# Nanobody substitutions against a bacterial ACT domain-containing protein

Target, a bacterial ACT domain-containing protein: MKTTPYMAMMGTSSQRLRFLPGRFQIDHHPTGHVPPVDVDWLVMVRAPDGLTVVRHAEAAPAQAWLALYSGDTAHELEATGMLSALLVPLKDAGISVFVGSTFEADVVLVPEARRDDAVQALRRAGHHVA

Starting nanobody, numbered sequentially along the chain: QVQLVESGGGLVQPGGSLRLSCAASGFKLRDYFLYWVRQAPGKGPEWLSHMGVFGLSIKYTDSVKGRFTISRDNAKNTLYLQMNSLKPDDTAVYYCVARDPSYDDLDYWGQGTQVTVSS

Backbone model:
């Protein structure tokens, strides 16, 4: 059995990313909170620490987040390899992230104040950011 | 060639209904904050309804709440306003507006469609 060339596997980690429209905020609610259904939410996670909701920001949030989306790439379901290829360059650049995986893609949130640093880090890692 | 084109306006009797359409070209409505705005003769613009980017946040001004319904068909790239129980005070030019949610500084406006509610 031939091993896949390392360079070919590195090439498959190159992704096309775009920012989803708008600014987002990350809200935390206590355990048992009813999920909001009338806000433009992007991600909801129910966990032992409560309910986390990523939603379109109201005007002038204290901290705004931007969402990078990888779902415009062809139908390849390599979620774990695909996500780490985004997170490693962001971690190496010291950029805080919030992550939500979808069925065929990832959404990676970065602080709005770090937008240009995030784009630079991802492009240096071989990704296309629109 | 960014464009919004409203249609469906006209003359209608009080109590009647109309459905306005706003067809977009050159961009996808699903990526924008969407609004219906009207302007009656000699008055300032009134922002009637809002739809968030994902279509989950929907809001109305008190004067139309319960009578008007905003909706969107992403496949047709078209925004709608269903107007029921129309009153003479609803007479105005109606505009659809798409606002870029990323930077809050760019609005696209249609040319407007006239709605006249009269006996």
């Amino acid at each position: 059995m031939k091993t896949t060339p390392y360079m070919a596997m590195m090439g498959t980690s190159s992704q096309r990313l775009r920012f989803l429209p708008g600014r987002f905020q990350i809200d935390h609610h206590p355990t048992g909170h009813v999920p909001p259904v009338d806000v433009d939410w992007l991600v909801m996670v129910r966990a032992p620490d409560g309910l986390t909701v990523v939603r379109h920001a109201e005007a002038a949030p204290a901290q705004a987040w931007l969402a990078l989306y990888s779902g415009d790439t062809a139908h390849e379901l390599e979620a774990t390899g695909m996500l780490s290829a985004l997170l490693v360059p962001l971690k190496d650049a010291g950029i805080s992230v919030f992550v939500g995986s979808t069925f065929e893609a990832d959404v990676v949130l970065v602080p709005e104040a770090r937008r240009d640093d995030a784009v630079q880090a991802l492009r240096r890692a071989g990704h296309h950011v629109a | 060639q960014v464009q919004l084109v409203e249609s469906g306006g006209g003359l209608v009797q009080p109590g009647g209904s109309l459905r306005l359409s706003c067809a977009a070209s050159g961009f996808k409505l699903r990526d924008y904050f969407l609004y219906w705005v009207r302007q009656a003769p000699g008055k300032g613009p009134e922002w009637l309804s809002h739809m968030g980017v994902f279509g989950l946040s929907i809001k109305y001004t008190d004067s139309v709440k319960g009578r008007f319904t905003i909706s969107r068909d992403n496949a047709k790239n078209t925004l709608y306003l269903q107007m029921n129980s129309l009153k003479p005070d609803d007479t105005a030019v109606y505009y659809c507006v798409a606002r870029d949610p990323s930077y809050d500084d760019l609005d696209y406006w249609g040319q407007g469609t006239q709605v006249t509610v009269s006996s």

All structures and outcomes here come from computational prediction rather than measurement, so real binding may differ.

## Round 1: tyrosine in place of Phe54, arginine in place of Leu56

In the binder's CDR2 loop, Phe54 sits against target Phe24, Asp40, Trp41, Leu42 and His56, while Leu56 leans on target Asp40 and Trp41. With both substitutions, the modelled interaction gets weaker, so the starting design remains the baseline.

The variant has no reliable placement on the target. A hydroxyl and a charge may be poor company for this largely hydrophobic patch, though their effects cannot be separated.

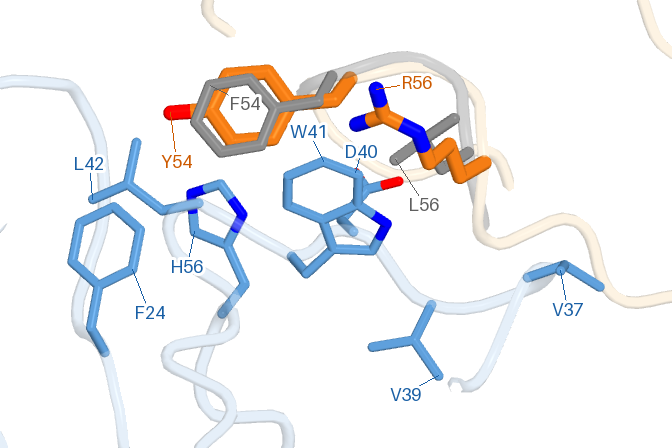
Tyrosine in place of Phe54 and arginine in place of Leu56 near target Phe24, Asp40 and Trp41, with old side chains gray, new ones orange and target residues blue. These views use one predicted model apiece and draw its polar contacts as dashes; the description keeps to bonds found in a majority of the models.

## Round 2: leucine in place of Phe54, lysine in place of Pro101

Binder Phe54 changes along with Pro101 in CDR3, which rests on target Pro21 and Gly22. This variant is predicted to bind much more weakly.

Its contacts are uncertain. Leucine is hydrophobic but may cover less of the patch than a ring, and losing proline could loosen CDR3.

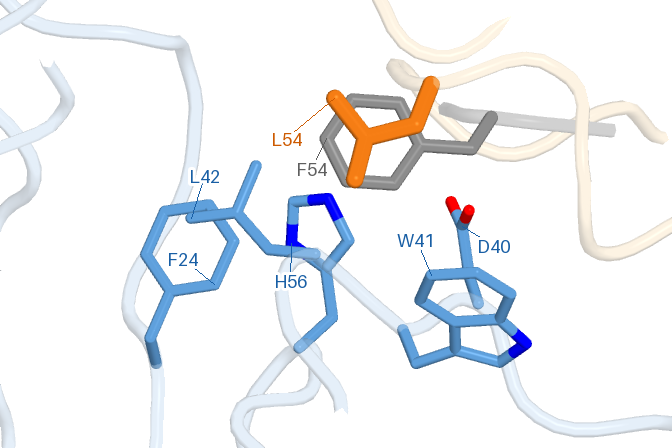
Leucine in place of Phe54, with target Phe24, Trp41 and Leu42.

## Round 3: asparagine in place of Gly52, serine in place of Phe54

Binder Gly52 only grazes target Asp40, whereas Phe54 fills the patch beside it. The modelled interaction gets far weaker.

No dependable binding geometry emerges. Serine probably leaves the patch uncovered, and asparagine may crowd the loop.

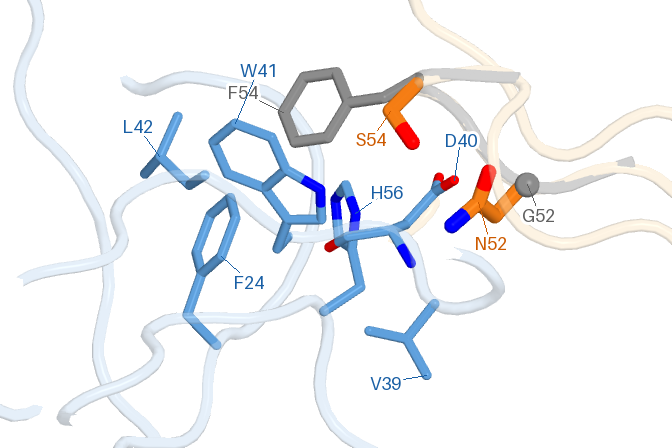
Asparagine in place of Gly52 and serine in place of Phe54, overlaid on the earlier pose near target Asp40 and Trp41.

## Round 4: arginine in place of Ser102, leucine in place of Asp107

In CDR3, Ser102 hydrogen-bonds to the backbone of target Gly22, and Asp107 has no consistent partner on the target. The nanobody is now predicted to bind more weakly.

Its position is unresolved. The new arginine might be repelled by target Arg23, or losing binder Asp107 might alter the loop's shape.

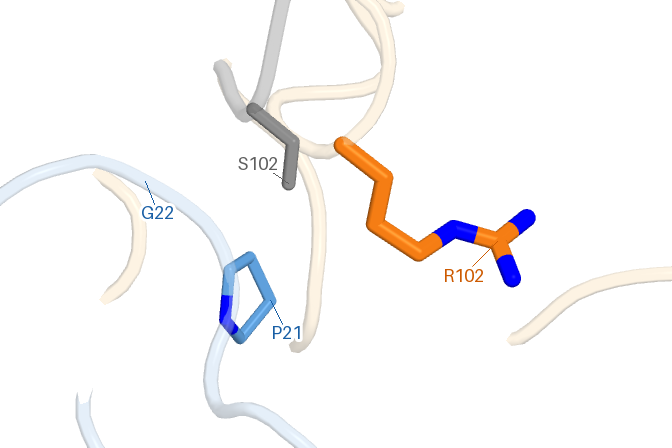
Arginine in place of Ser102, beside target Pro21 and Gly22.

## Round 5: arginine in place of Phe54, tyrosine in place of Leu56

Both original binder residues touch target Trp41 and make backbone hydrogen bonds to target Asp40. Replacing them makes the modelled interaction much weaker.

No new contacts can be trusted. Burying arginine in a hydrophobic patch is probably costly, and a ring at binder position 56 does not rescue the pair.

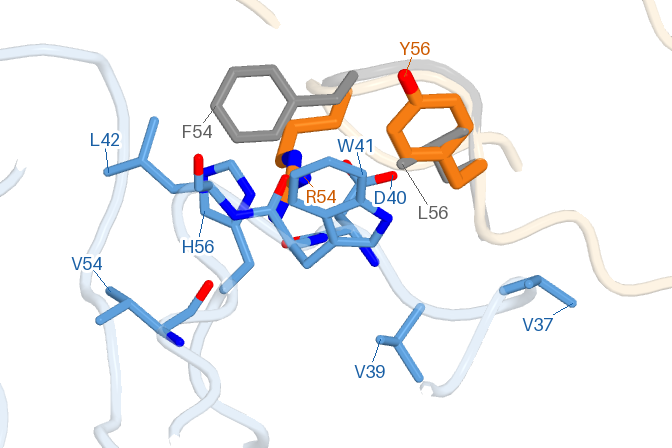
Arginine in place of Phe54 and tyrosine in place of Leu56, overlaid on the earlier pose near target Asp40, Trp41 and Leu42.

## Round 6: glutamate in place of Asp31, tyrosine in place of Asp104

Asp31 in CDR1 lies against target Pro21, and Asp104 in CDR3 just brushes target Arg23. The modelled interaction gets stronger, and both substitutions enter the baseline.

Binder Glu31 keeps the same contact. Tyr104 spreads across target Arg23, Glu58, Ala59 and Ala60 and hydrogen-bonds to the backbone of target Ala57. Target Glu58 also gains packing from binder Phe33 and a hydrogen bond from binder His50. The contacts suggest that tyrosine helps by covering this loop and removing a negative charge near its glutamate, but neither substitution is tested alone.

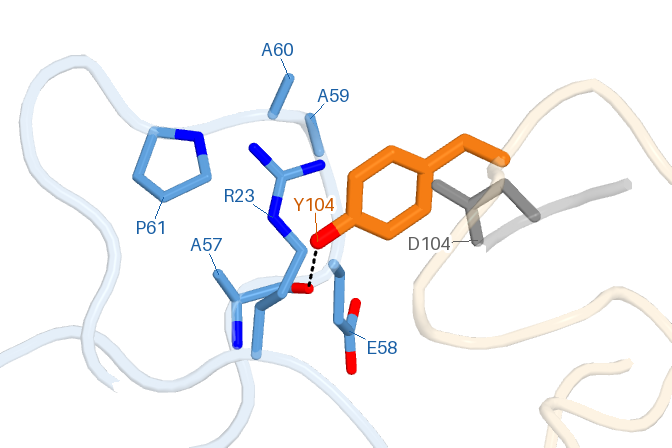
Tyrosine in place of Asp104, with target Arg23 and Ala57 through Pro61.

## Round 7: tyrosine in place of Ser102

In the new baseline, binder Ser102 makes only glancing contact with target Gly22 and Arg23. The variant is predicted to bind more tightly and becomes the baseline.

Tyr102 packs against target Arg23, Leu66 and Glu112, with a backbone hydrogen bond to Arg23 and a hydrogen bond to Glu112. The backbones of binder Pro101 and target Arg23 also pair up. The gain belongs to this substitution, probably because a long ring with a polar tip reaches surface that serine cannot.

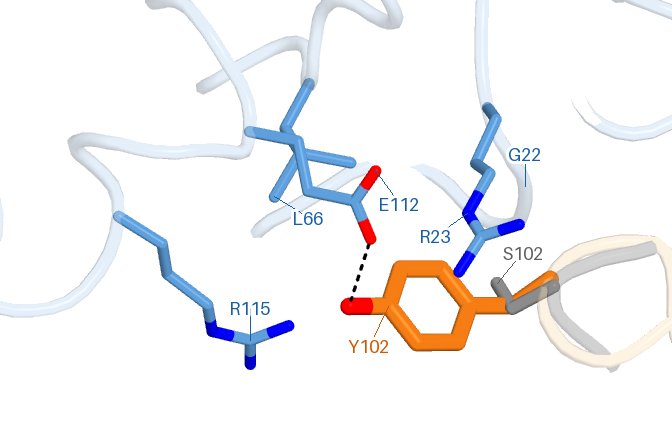
Tyrosine in place of Ser102, with target Arg23, Leu66 and Glu112.

## Round 8: aspartate in place of Leu56, glutamate in place of Tyr102

Binder Leu56 contacts target Asp40 and Trp41, while binder Tyr102 spans target Arg23, Leu66 and Glu112. Here the modelled interaction gets far weaker.

The complex is too uncertain to read. Each substitution likely gives up packing while bringing a negative charge near a target carboxylate.

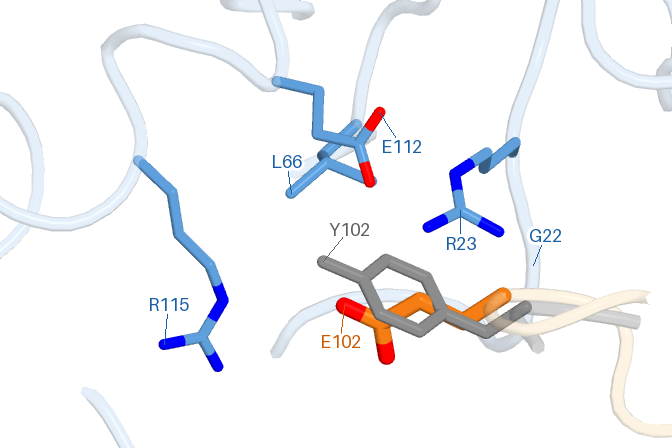
Glutamate in place of Tyr102, near target Arg23, Glu112 and Arg115.

## Round 9: glutamate in place of Phe54, proline in place of Leu56

These CDR2 residues engage target Asp40 through their backbones and also pack against target Trp41. The result is predicted to bind much more weakly.

It finds no convincing placement. Glutamate likely suits the hydrophobic patch poorly, and proline has no backbone NH to offer target Asp40.

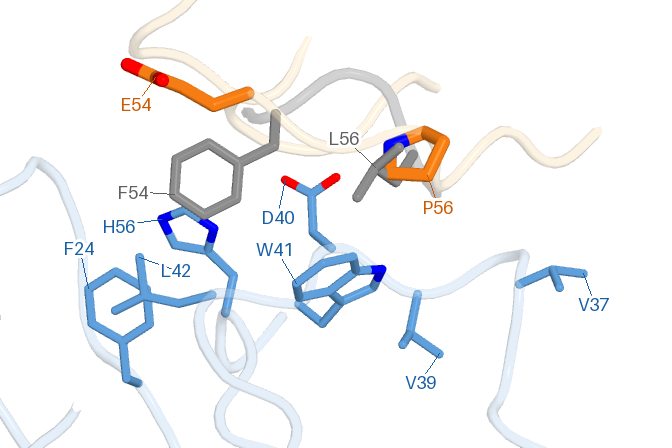
Glutamate in place of Phe54 and proline in place of Leu56, overlaid on the earlier pose near target Phe24, Asp40 and Trp41.

## Round 10: lysine in place of Arg99

Arg99 in CDR3 makes no lasting contact with the target. With lysine there, the modelled interaction gets weaker, so arginine stays.

Lysine makes none either, but binder Tyr104 loses the packing it has against target Ala57 in the baseline. Direct contacts do not explain the result; arginine may help shape CDR3.

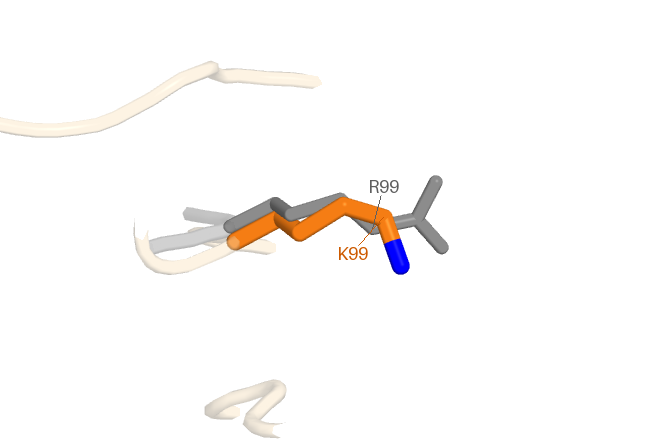
Lysine in place of Arg99, with no target residue close enough to draw.

## Round 11: lysine in place of both Phe54 and Leu56

Together these binder residues cover the surface around target Asp40 and Trp41. The double lysine variant is predicted to bind far more weakly.

Its contacts cannot be assigned. Any attraction to target Asp40 apparently fails to repay the loss of hydrophobic packing.

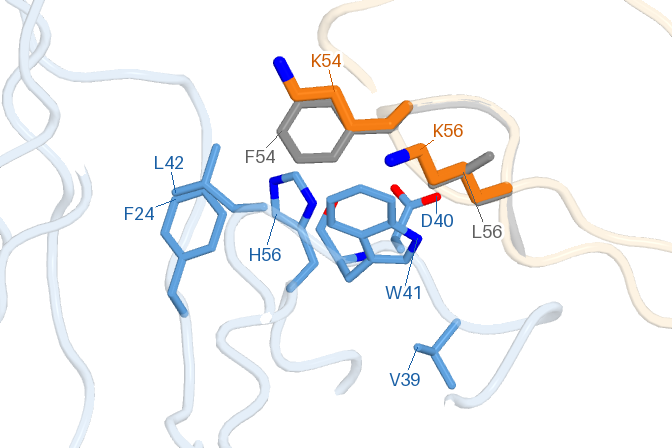
Lysine in place of Phe54 and Leu56, overlaid on the earlier pose near target Asp40, Trp41 and Leu42.

## Round 12: asparagine in place of Gly55, arginine in place of Tyr102

The backbone of binder Gly55 hydrogen-bonds to target Asp40, and binder Tyr102 lies against target Arg23, Leu66 and Glu112. A much weaker modelled interaction follows.

No clear arrangement is predicted. The CDR2 turn may need glycine's flexibility, and arginine may be a poor stand-in for the ring beside target Arg23.

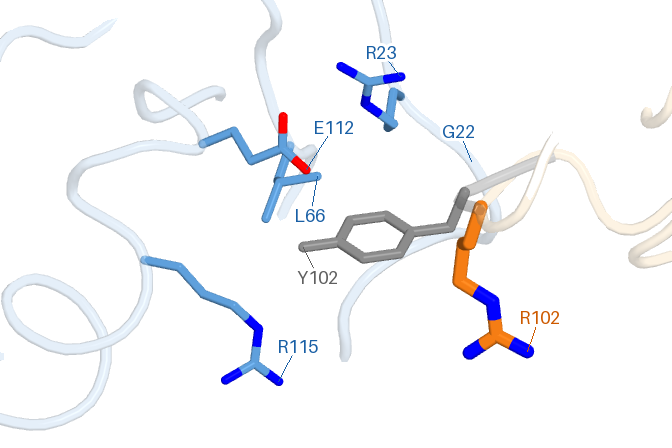
Arginine in place of Tyr102, near target Arg23, Glu112 and Arg115.

## Round 13: tryptophan in place of Glu31, histidine in place of Lys59

Binder Glu31 touches target Pro21, while Lys59 in CDR2 has no regular target partner. This pair is predicted to bind much more weakly.

With the binding geometry uncertain, contacts offer little explanation. Tryptophan could simply be too bulky here.

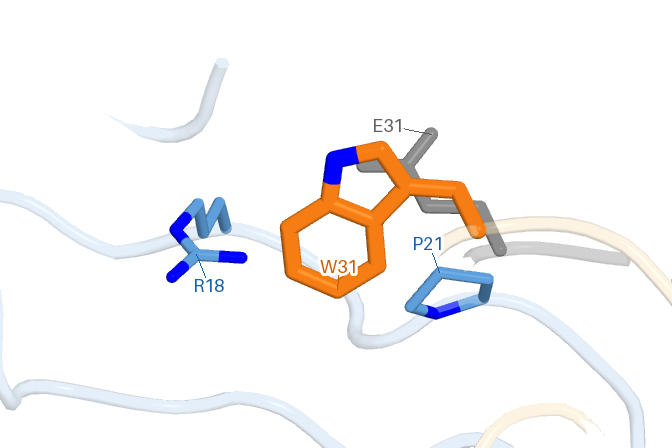
Tryptophan in place of Glu31, with target Arg18 and Pro21.

## Round 14: proline in place of Phe33, aspartate in place of Phe54

Phe33 in CDR1 rests on target His56 and Glu58, and binder Phe54 occupies the adjoining hydrophobic patch. The modelled interaction becomes far weaker.

The nanobody cannot be placed reliably. Losing both rings probably strips away packing, and proline may also distort CDR1.

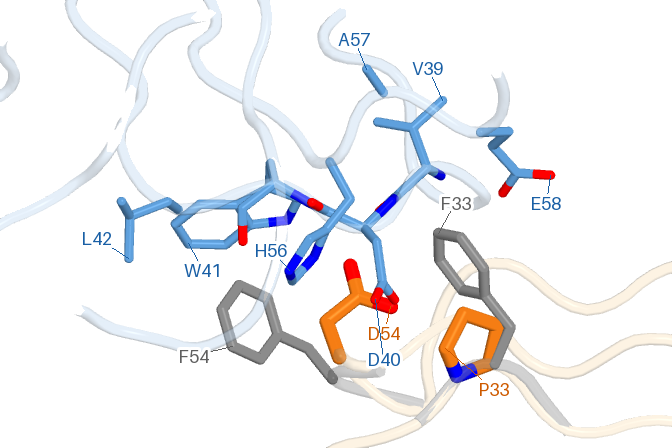
Proline in place of Phe33 and aspartate in place of Phe54, overlaid on the earlier pose near target Trp41, His56 and Glu58.

## Round 15: methionine in place of Leu56, phenylalanine in place of Tyr104

Binder Leu56 touches target Asp40 and Trp41. Binder Tyr104 covers target Arg23 and Ala57 through Ala60, hydrogen-bonding to the Ala57 backbone. The variant is predicted to bind much more weakly, leaving the round 7 baseline in place.

Met56 keeps the backbone hydrogen bond and the contact with target Trp41 but stops packing against Asp40. Phe104 loses the hydrogen bond, along with contact with target Arg23 and Ala60. The tyrosine hydroxyl may anchor the ring, although methionine could share the blame.

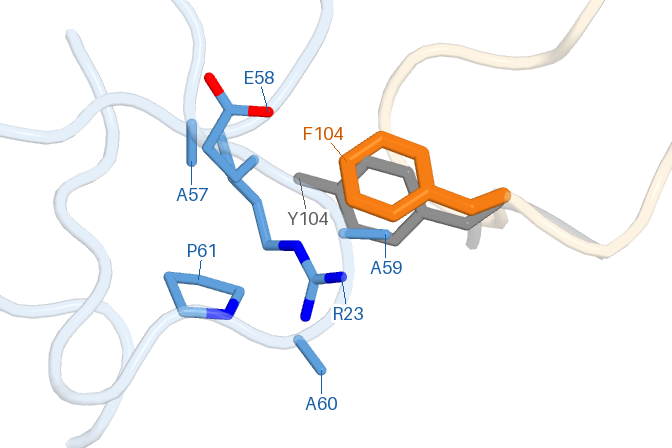
Phenylalanine in place of Tyr104, with target Arg23 and Ala57 through Pro61.

## Round 16: isoleucine in place of Val53, aspartate in place of Tyr103

Val53 in CDR2 touches target His56 and makes a backbone hydrogen bond to target Asp40. Tyr103 in CDR3 has no persistent target contact. The modelled interaction gets stronger, and both substitutions are kept.

Ile53 retains valine's contacts and also reaches target Pro21, while Asp103 finds no stable partner. Binder Tyr102 gains a hydrogen bond to the backbone of target Gly22, and binder Pro101 loses its contacts with target Pro21, Gly22 and Arg23. Isoleucine's extra carbon may fill a gap, but aspartate could also contribute by reshaping CDR3.

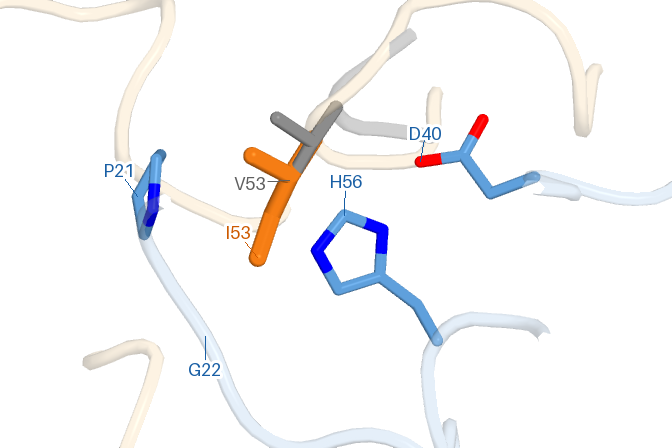
Isoleucine in place of Val53, with target Pro21, Asp40 and His56.

## The final design and what the predictions favor

The best design overall comes from round 16: QVQLVESGGGLVQPGGSLRLSCAASGFKLREYFLYWVRQAPGKGPEWLSHMGIFGLSIKYTDSVKGRFTISRDNAKNTLYLQMNSLKPDDTAVYYCVARDPYDYDLDYWGQGTQVTVSS

It carries Glu31, Ile53, Tyr102, Asp103 and Tyr104 and is predicted to bind far more tightly than the start, with moderate confidence in the interface.

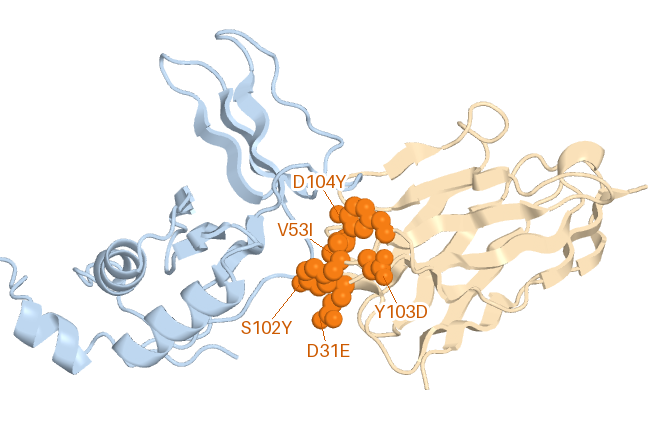
The final complex, with the target pale blue, the binder pale orange and side chains that differ from the start as orange spheres.

The predictions favor a CDR2 whose backbone, from positions 53 to 57, hydrogen-bonds to target Asp40. That loop carries hydrophobic Ile53, Phe54 and Leu56, with glycine at 55. Every variant replacing Phe54 or Leu56 is predicted to bind more weakly, though each has two substitutions.

In CDR3, they favor tyrosine at 102, which ends up against target Gly22 and Arg23, and at 104, along target Ala57 through Ala60 with a hydrogen bond to that backbone. Binder Phe33, His50 and Ser57 add support at target Glu58, and binder Glu31 at target Pro21.

The predictions argue against small or charged residues at binder position 54, charges or proline at 56, and either charge at 102. Even conservative substitutions deserve caution: the modelled results favor keeping the binder's Tyr104 hydroxyl and Leu56 together, and keeping its Arg99 despite the lack of a lasting target contact.